A phenylalanine juts from a helix of the DNA (cytosine-5-)-methyltransferase from Bacillota bacterium, in a patch of nonpolar side chains bordered by charged ones. A 70-residue minibinder is modelled with two helices lying across this patch. The structures and effects described here all come from computation, so they are plausible forecasts that no experiment has checked.

Target sequence: MSAKPSKKVIRNFGETKGEAIMRQALEMKKIPFEQEAMIGYYRVDFLIESAKAVIEIDGVSHIVLDTQKRDMRKSDFLQEQGYILFRFSDEAIFKDVFACLAEVQQHIKAYSKWKVTPGS

Starting binder: QPRRLSEEEKARLLREARERANREMRRWQREDDRWYASGDRSSEKMEEFRRRMREILQRFIDTFDAVMAN

The two are predicted to dock like this:
């Protein structure tokens, strides 16, 4: 009797496996972050405020057209606010989360170099 | 244990540790796909998944730290 189980993807019960892997990787690398942060109207999976970086982990629901349009508007908004968006699929995370995180860490390193000079 | 290992050997050890971690994560992905298809125990499997991933990642980090301390 597997009638469509109601999706209680409301809060912490909705963390996907890809998100859990990235979260644990961020924690082990001691990179400060906020999970499910709000930037304007948009909720993002991970925010690394010190480097103006956002990480989004895309699951299978990404193929819905309304989701794709919203993703484009979110990306434009975040870029307009000065954030860099890193988007990874669940599959990419399962294959090699360290490769994904290396891209983010490369940005963090570059951003720190820039941040030292400007008062912003 | 500064420099007891050559830079080449350090790189090899870290690559092997990373590959091992990635293989184990892919194993868990396959098991998880079967559970997801069953549709039934996401929260208990999710907690087990989190614990297993933490162990895999921690082993990689421990290896990284040990190699870099050499």
């Amino acid at each position: 009797m597997s009638a469509k189980p109601s999706k209680k993807v409301i809060r912490n019960f909705g963390e996907t496996k890809g998100e859990a892997i990235m979260r644990q990787a961020l924690e082990m690398k001691k990179i400060p972050f906020e999970q499910e942060a709000m930037i304007g109207y948009y909720r993002v999976d991970f925010l690394i405020e010190s480097a103006k970086a956002v990480i989004e982990i895309d699951g299978v629901s990404h193929i819905v057209l309304d989701t794709q349009k919203r993703d484009m508007r979110k990306s434009d908004f975040l870029q307009e606010q000065g954030y860099i968006l890193f988007r990874f699929s669940d599959e990419a995370i399962f294959k090699d989360v360290f490769a994904c995180l290396a891209e983010v860490q490369q940005h963090i390193k570059a951003y720190s170099k820039w941040k030292v000079t400007p008062g912003s | 244990q500064p420099r007891r290992l050559s830079e080449e050997e350090k790189a090899r050890l870290l690559r092997e540790a990373r590959e091992r971690a990635n293989r184990e994560m892919r194993r868990w992905q396959r098991e998880d796909d079967r559970w997801y298809a069953s549709g039934d125990r996401s929260s208990e499997k999710m907690e087990e998944f989190r614990r297993r991933m933490r162990e895999i990642l921690q082993r990689f980090i421990d290896t990284f730290d040990a190699v870099m301390a050499n």

The target's phenylalanine is F98, and binder residues R18, L57 and F60 gather around it. Each round mutates the running best, initially the starting binder, and is compared with it.

What happens when M25F in binder helix 1 is combined with M53Y and Q58M in helix 2?

Result: Predicted binding is reduced. Originally M25 rests on target V97, M53 rests on target I21, and Q58 grazes target M28. The variant has no reliable placement. Two new rings may crowd the interface, but this round cannot apportion the blame.

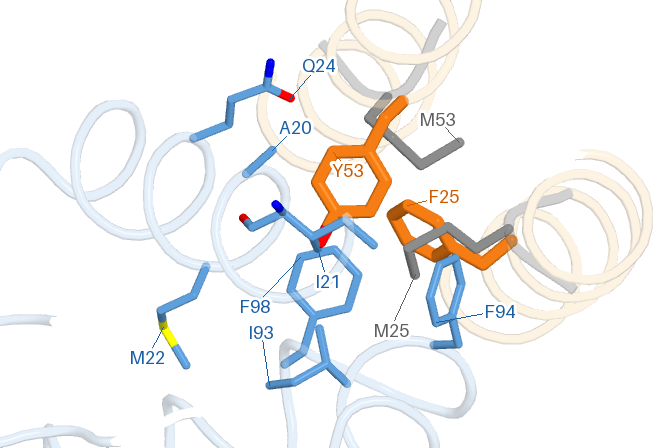
M25F and M53Y near target I21, F94 and F98, with old side chains gray, new ones orange and target residues blue. Each close-up shows one of several predicted models, with close polar atoms joined by dashes; a bond that most other predictions lack is treated as absent in the text.

What does Q58M do by itself?

Result: It comes out behind in the prediction. The model cannot place the variant with confidence, and the glutamine's faint contact with target M28 does little to explain why.

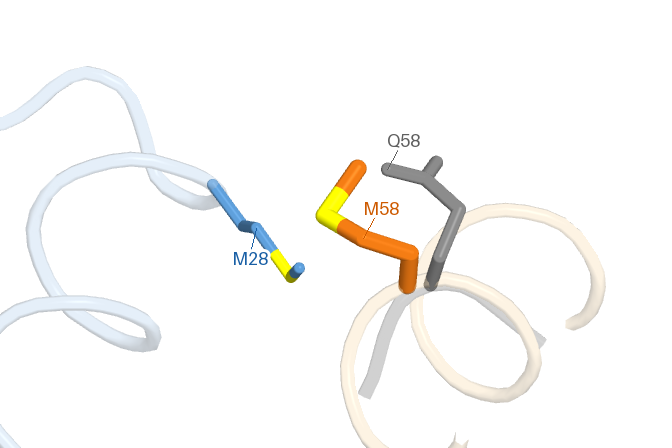
Q58M beside target M28.

How does F49M, in helix 2, fare?

Result: Predicted affinity falls sharply. F49 lies against target K17, I21 and F94, whereas the methionine variant has no dependable pose. A flexible chain probably cannot fill that space as a broad, rigid ring does.

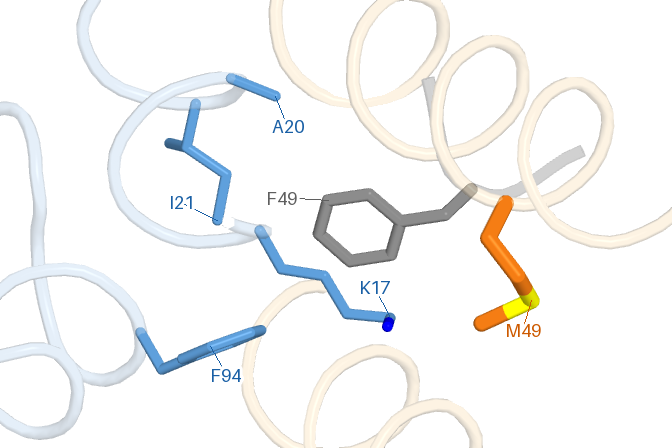
F49M among target K17, I21 and F94.

What follows from making R50T, M53L and L57V together along helix 2?

Result: The design is far less likely to bind, by the model. Beforehand, R50 forms a salt bridge with target E15, M53 covers target I21, and L57 meets target Q24, M28 and F98. No convincing complex remains. Shorter side chains may fail to reach these partners, though their separate effects are unknown.

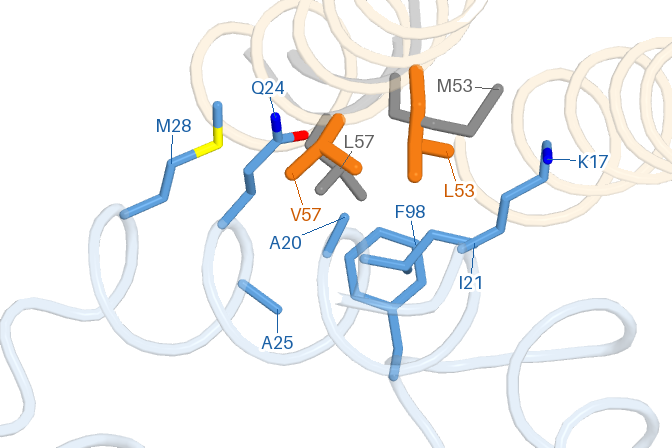
L57V and M53L near target I21, Q24, M28 and F98.

What is the effect of R18F in helix 1?

Result: It is predicted to be severely damaging. R18 pairs with the negative charge of target D96 while leaning on target F98. Phenylalanine offers nonpolar surface but no charge, which may be why the variant's position becomes uncertain.

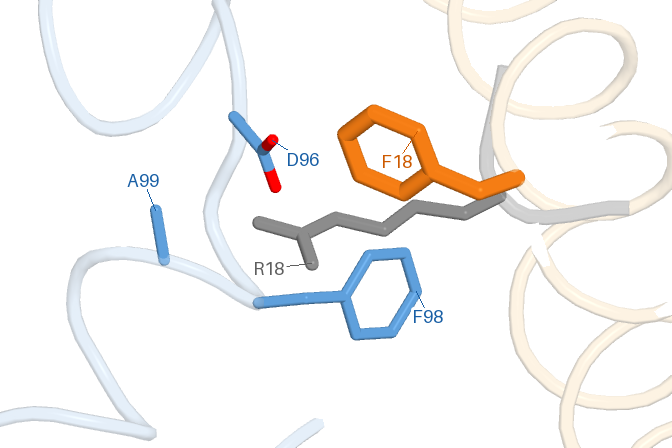
R18F beside target D96 and F98.

How does the design respond to L57W in helix 2?

Result: Predicted binding is about unchanged, and leucine stays. L57 sits against target Q24, M28 and F98, but W57 meets target Q106, H107, A110 and W114 in a different pose. The tie therefore does not show that tryptophan fits the original site.

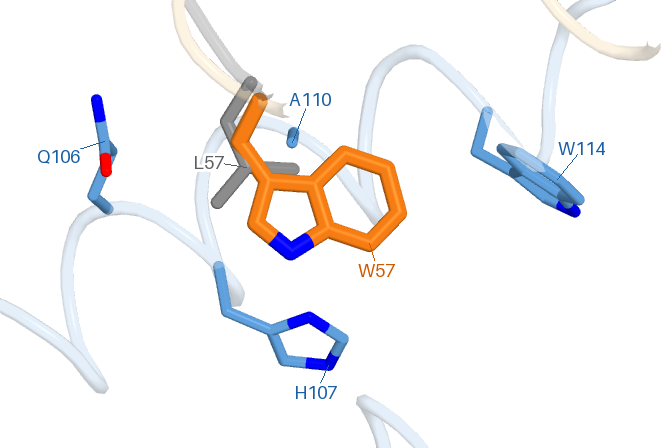
L57W with target Q106, H107, A110 and W114.

What comes of R50H in helix 2?

Result: Predicted affinity falls steeply. Besides pairing with target E15, R50 makes a backbone hydrogen bond with target Q24 and lies near the like charge of target R23. Histidine, shorter and mostly neutral, might ease that repulsion, yet it yields no trustworthy pose.

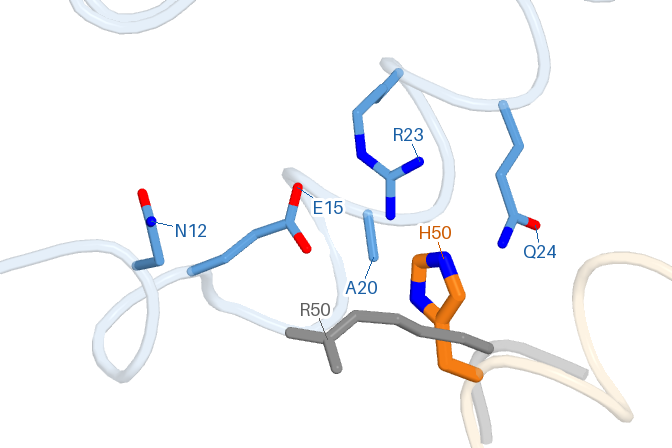
R50H near target E15, R23 and Q24.

And R50Y at the same position?

Result: It comes out far behind in the prediction. Arginine's contacts with target E15 and Q24 again give way to an uncertain placement. This polar edge may suit a long, flexible, charged side chain better than a ring.

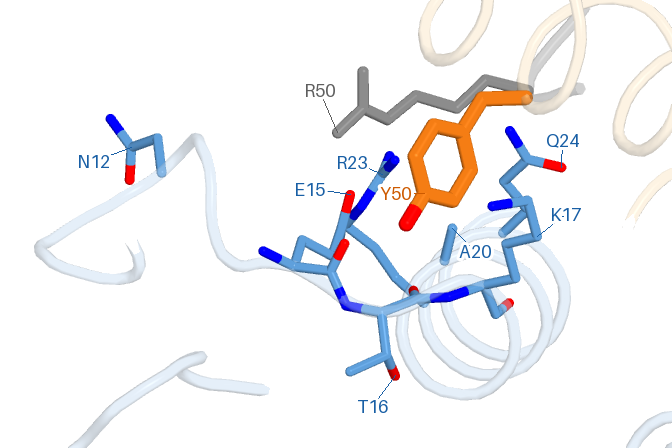
R50Y near target E15, A20, R23 and Q24.

Back in helix 1, what does R18H do?

Result: Predicted binding is greatly reduced, and the model settles on no clear complex. Like phenylalanine, histidine presumably lacks the reach and steady charge that let arginine engage both D96 and F98 on the target.

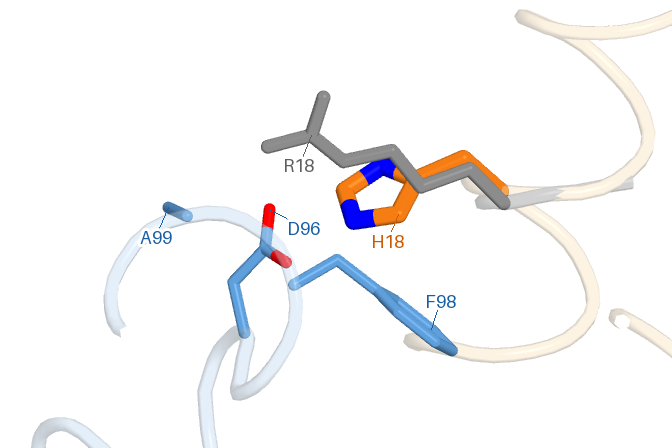
R18H beside target D96 and F98.

How does R54M, in helix 2, compare with the running best?

Result: The model makes it much less likely to bind. R54 lies on target M28 and has a backbone hydrogen bond with target Q24. Methionine could in principle do both, so these contacts do not explain why the variant cannot be placed reliably.

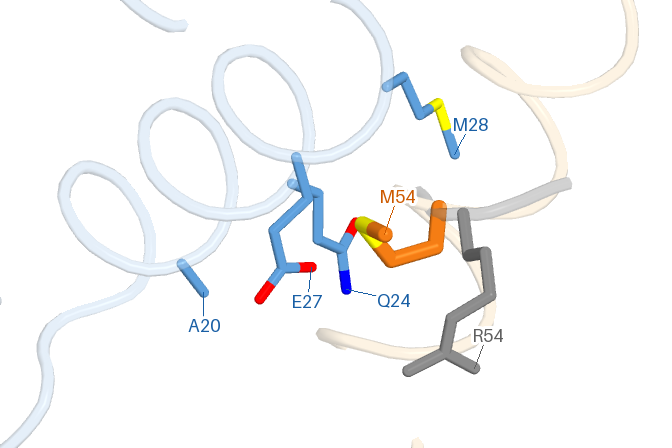
R54M near target Q24, E27 and M28.

What happens with M25F alone?

Result: It is predicted to be damaging. Methionine's contact with target V97 gives way to an ill-defined pose, suggesting that a ring is too bulky or rigid for this spot on helix 1.

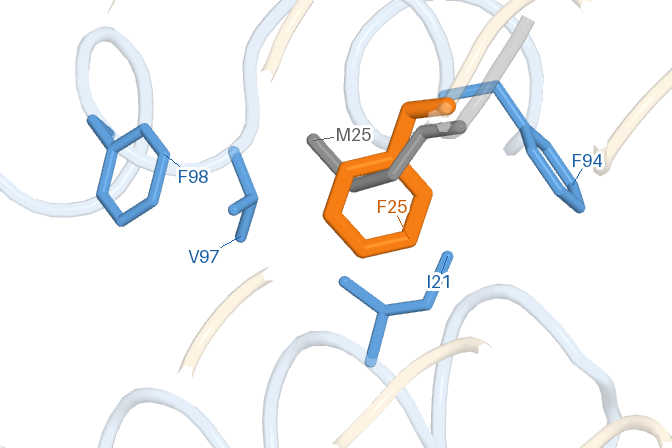
M25F among target I21, F94, V97 and F98.

What about M25I instead?

Result: Predicted affinity rises sharply, and this variant becomes the running best. Where methionine packs against target V97, isoleucine only brushes target I21, F94 and V97. Elsewhere, binder N22 gains contact with target F98 and binder R26 pairs with target E91, while binder F49 loses its packing on target F94. The compact, branched side chain may let helix 1 settle more favorably, so that the benefit comes through its neighbors.

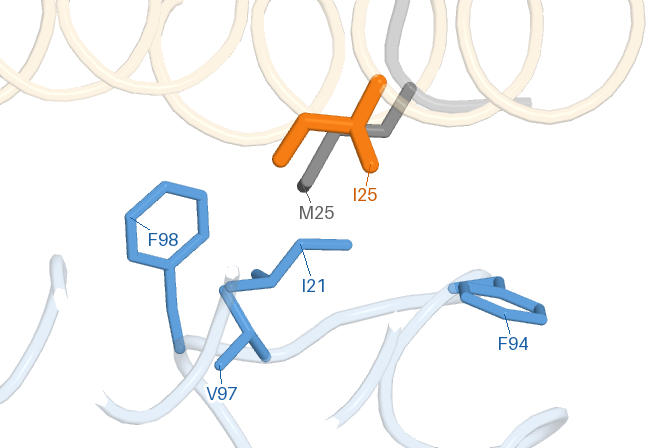
M25I among target I21, F94, V97 and F98.

With I25 in place, what does Q58M do?

Result: It is predicted to be tolerated, but is not adopted. Glutamine and methionine both rest against target M28. The same mutation comes out behind in the starting binder, so its effect appears to depend on the surrounding interface.

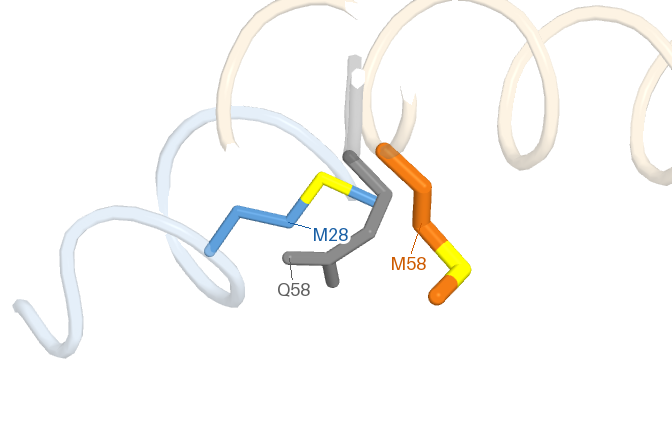
Q58M next to target M28.

How does Q29E in helix 1 fare alongside S43R and M46W in helix 2?

Result: Predicted binding is strongly reduced. In the running best, Q29 has a backbone hydrogen bond with target K17 and touches target F94, M46 lies on that same lysine, and S43 has no consistent partner. The variant gives no credible pose, and no single mutation can be held responsible.

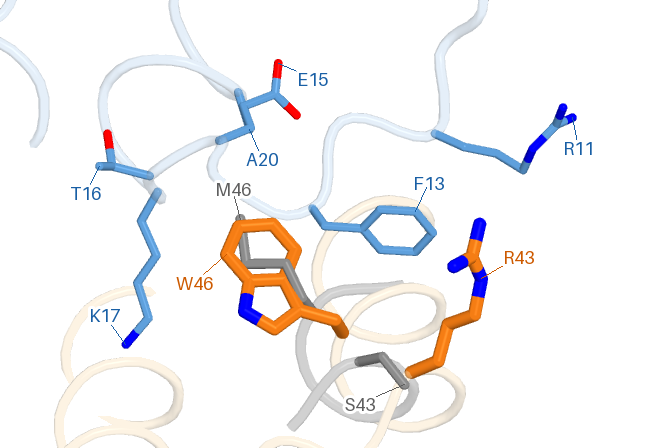
M46W and S43R with target R11, E15 and K17.

What is the effect of M53Q in helix 2?

Result: It comes out far behind in the prediction. M53 covers target I21, whereas Q53, in a different pose, hydrogen bonds to the backbone of target L85 and touches target F86. A polar amide is probably a poor match for the nonpolar surface that methionine covers.

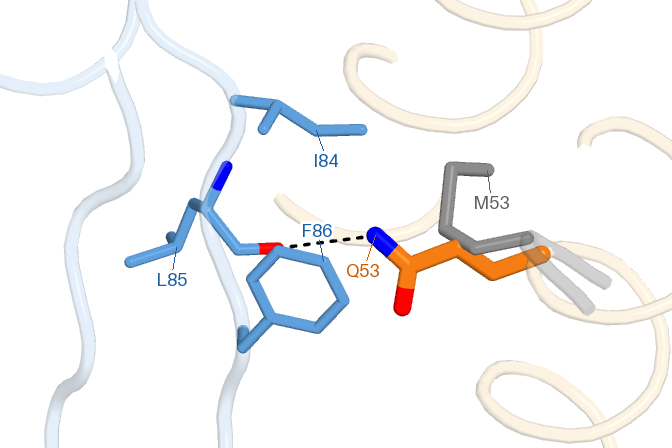
M53Q with target I84, L85 and F86.

What does R26K do in helix 1?

Result: Predicted binding is essentially unchanged, and arginine stays. R26 pairs with target E91 and rests on target F94, which lysine only skims. Binder Q29 gains a hydrogen bond to target E91, and binder I25 and F49 close onto target F94, perhaps making up the difference.

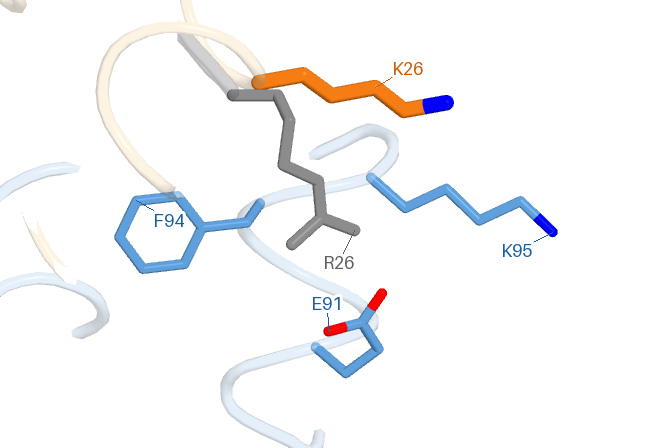
R26K near target E91 and F94.

What happens when Q29E and M46W are joined by I61F in helix 2?

Result: Predicted binding is improved, and all three mutations enter the running best. E29 keeps glutamine's contacts and adds packing and a salt bridge with target K17. W46 extends beyond that lysine to target R11, E15 and A20. F61 retains isoleucine's contacts with target M28 and K29 and also reaches F98 and L101.

Binder I25 gains packing on target F98, while binder N22 loses its hydrogen bond to target D96 and binder R50 its salt bridge with target E15. Wider aromatic coverage and the new charge pair plausibly outweigh these losses, although no mutation is isolated. The contrast with the earlier trio could reflect omitting S43R, adding I61F, or both.

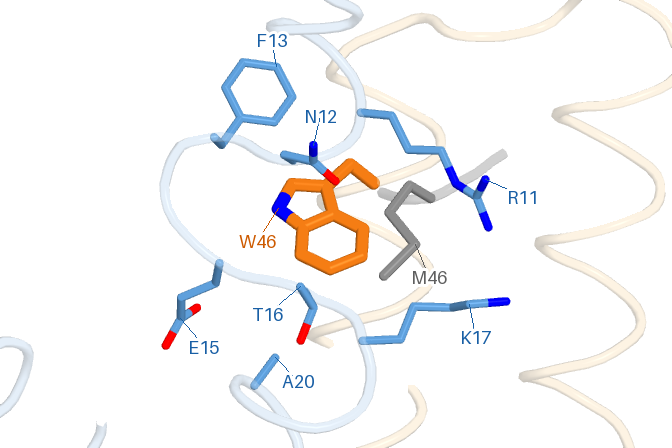
M46W with target R11, E15, K17 and A20.

How does F60L, in helix 2, fare?

Result: Predicted affinity falls, so phenylalanine stays. Leucine still touches target F98, but binder N22 and I25 lose their packing on that ring, even as binder W46 gains contact with target N12. The larger F60 may help keep the binder fitted around the target's phenylalanine.

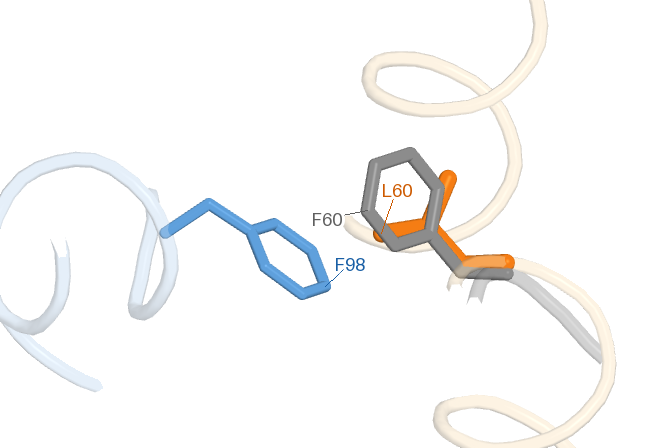
F60L beside target F98.

What comes of R26M in helix 1?

Result: It is predicted to be tolerated, and the running best stands. Methionine trades the salt bridge with target E91 for packing on target F94, while binder I25 loses its packing on target F98. As with lysine, that salt bridge appears dispensable.

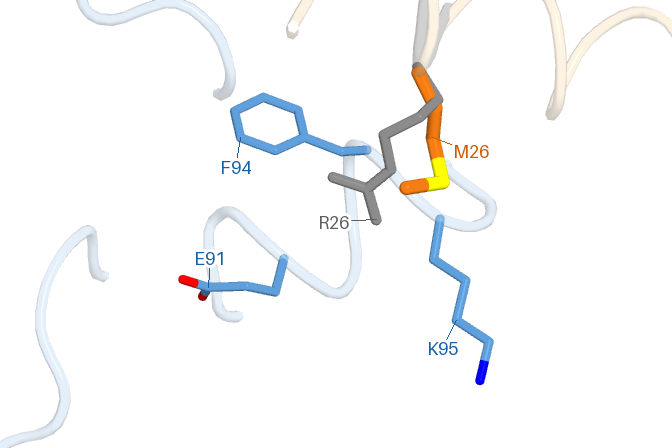
R26M near target E91 and F94.

The best design overall carries M25I, Q29E, M46W and I61F. It comes out far ahead of the starting binder in the prediction, with a confidently modelled interface.

Final sequence: QPRRLSEEEKARLLREARERANREIRRWEREDDRWYASGDRSSEKWEEFRRRMREILQRFFDTFDAVMAN

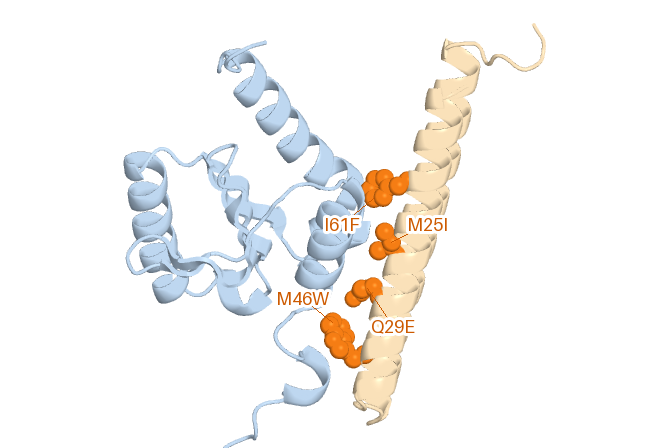
The whole final complex, with the target pale blue, the binder pale orange, and M25I, Q29E, M46W and I61F as orange spheres.

Against this target, the predictions favor a closely fitted nonpolar center. Binder L57, F60 and F61 surround target F98, with L57 and F61 also covering target M28, while binder F49 and M53 cover target I21. Position 25 does best with compact, branched isoleucine, the only single mutation to give a large predicted gain.

At the rim, the model favors arginine at binder position 18, facing target D96, and at positions 50 and 54, near target Q24, though the reasons for those two are less clear. Target K17 is met by the binder's acidic E29, D32 and D33 and by the broad ring of W46, with E29, W46 and F61 supported only as a set. Binder positions 26 and 58 allow some variation once I25 is present.

The predictions argue against a phenylalanine at binder position 25, a polar side chain at 53, giving up the rings at 49 or 60, and replacing the arginines at 18, 50 or 54.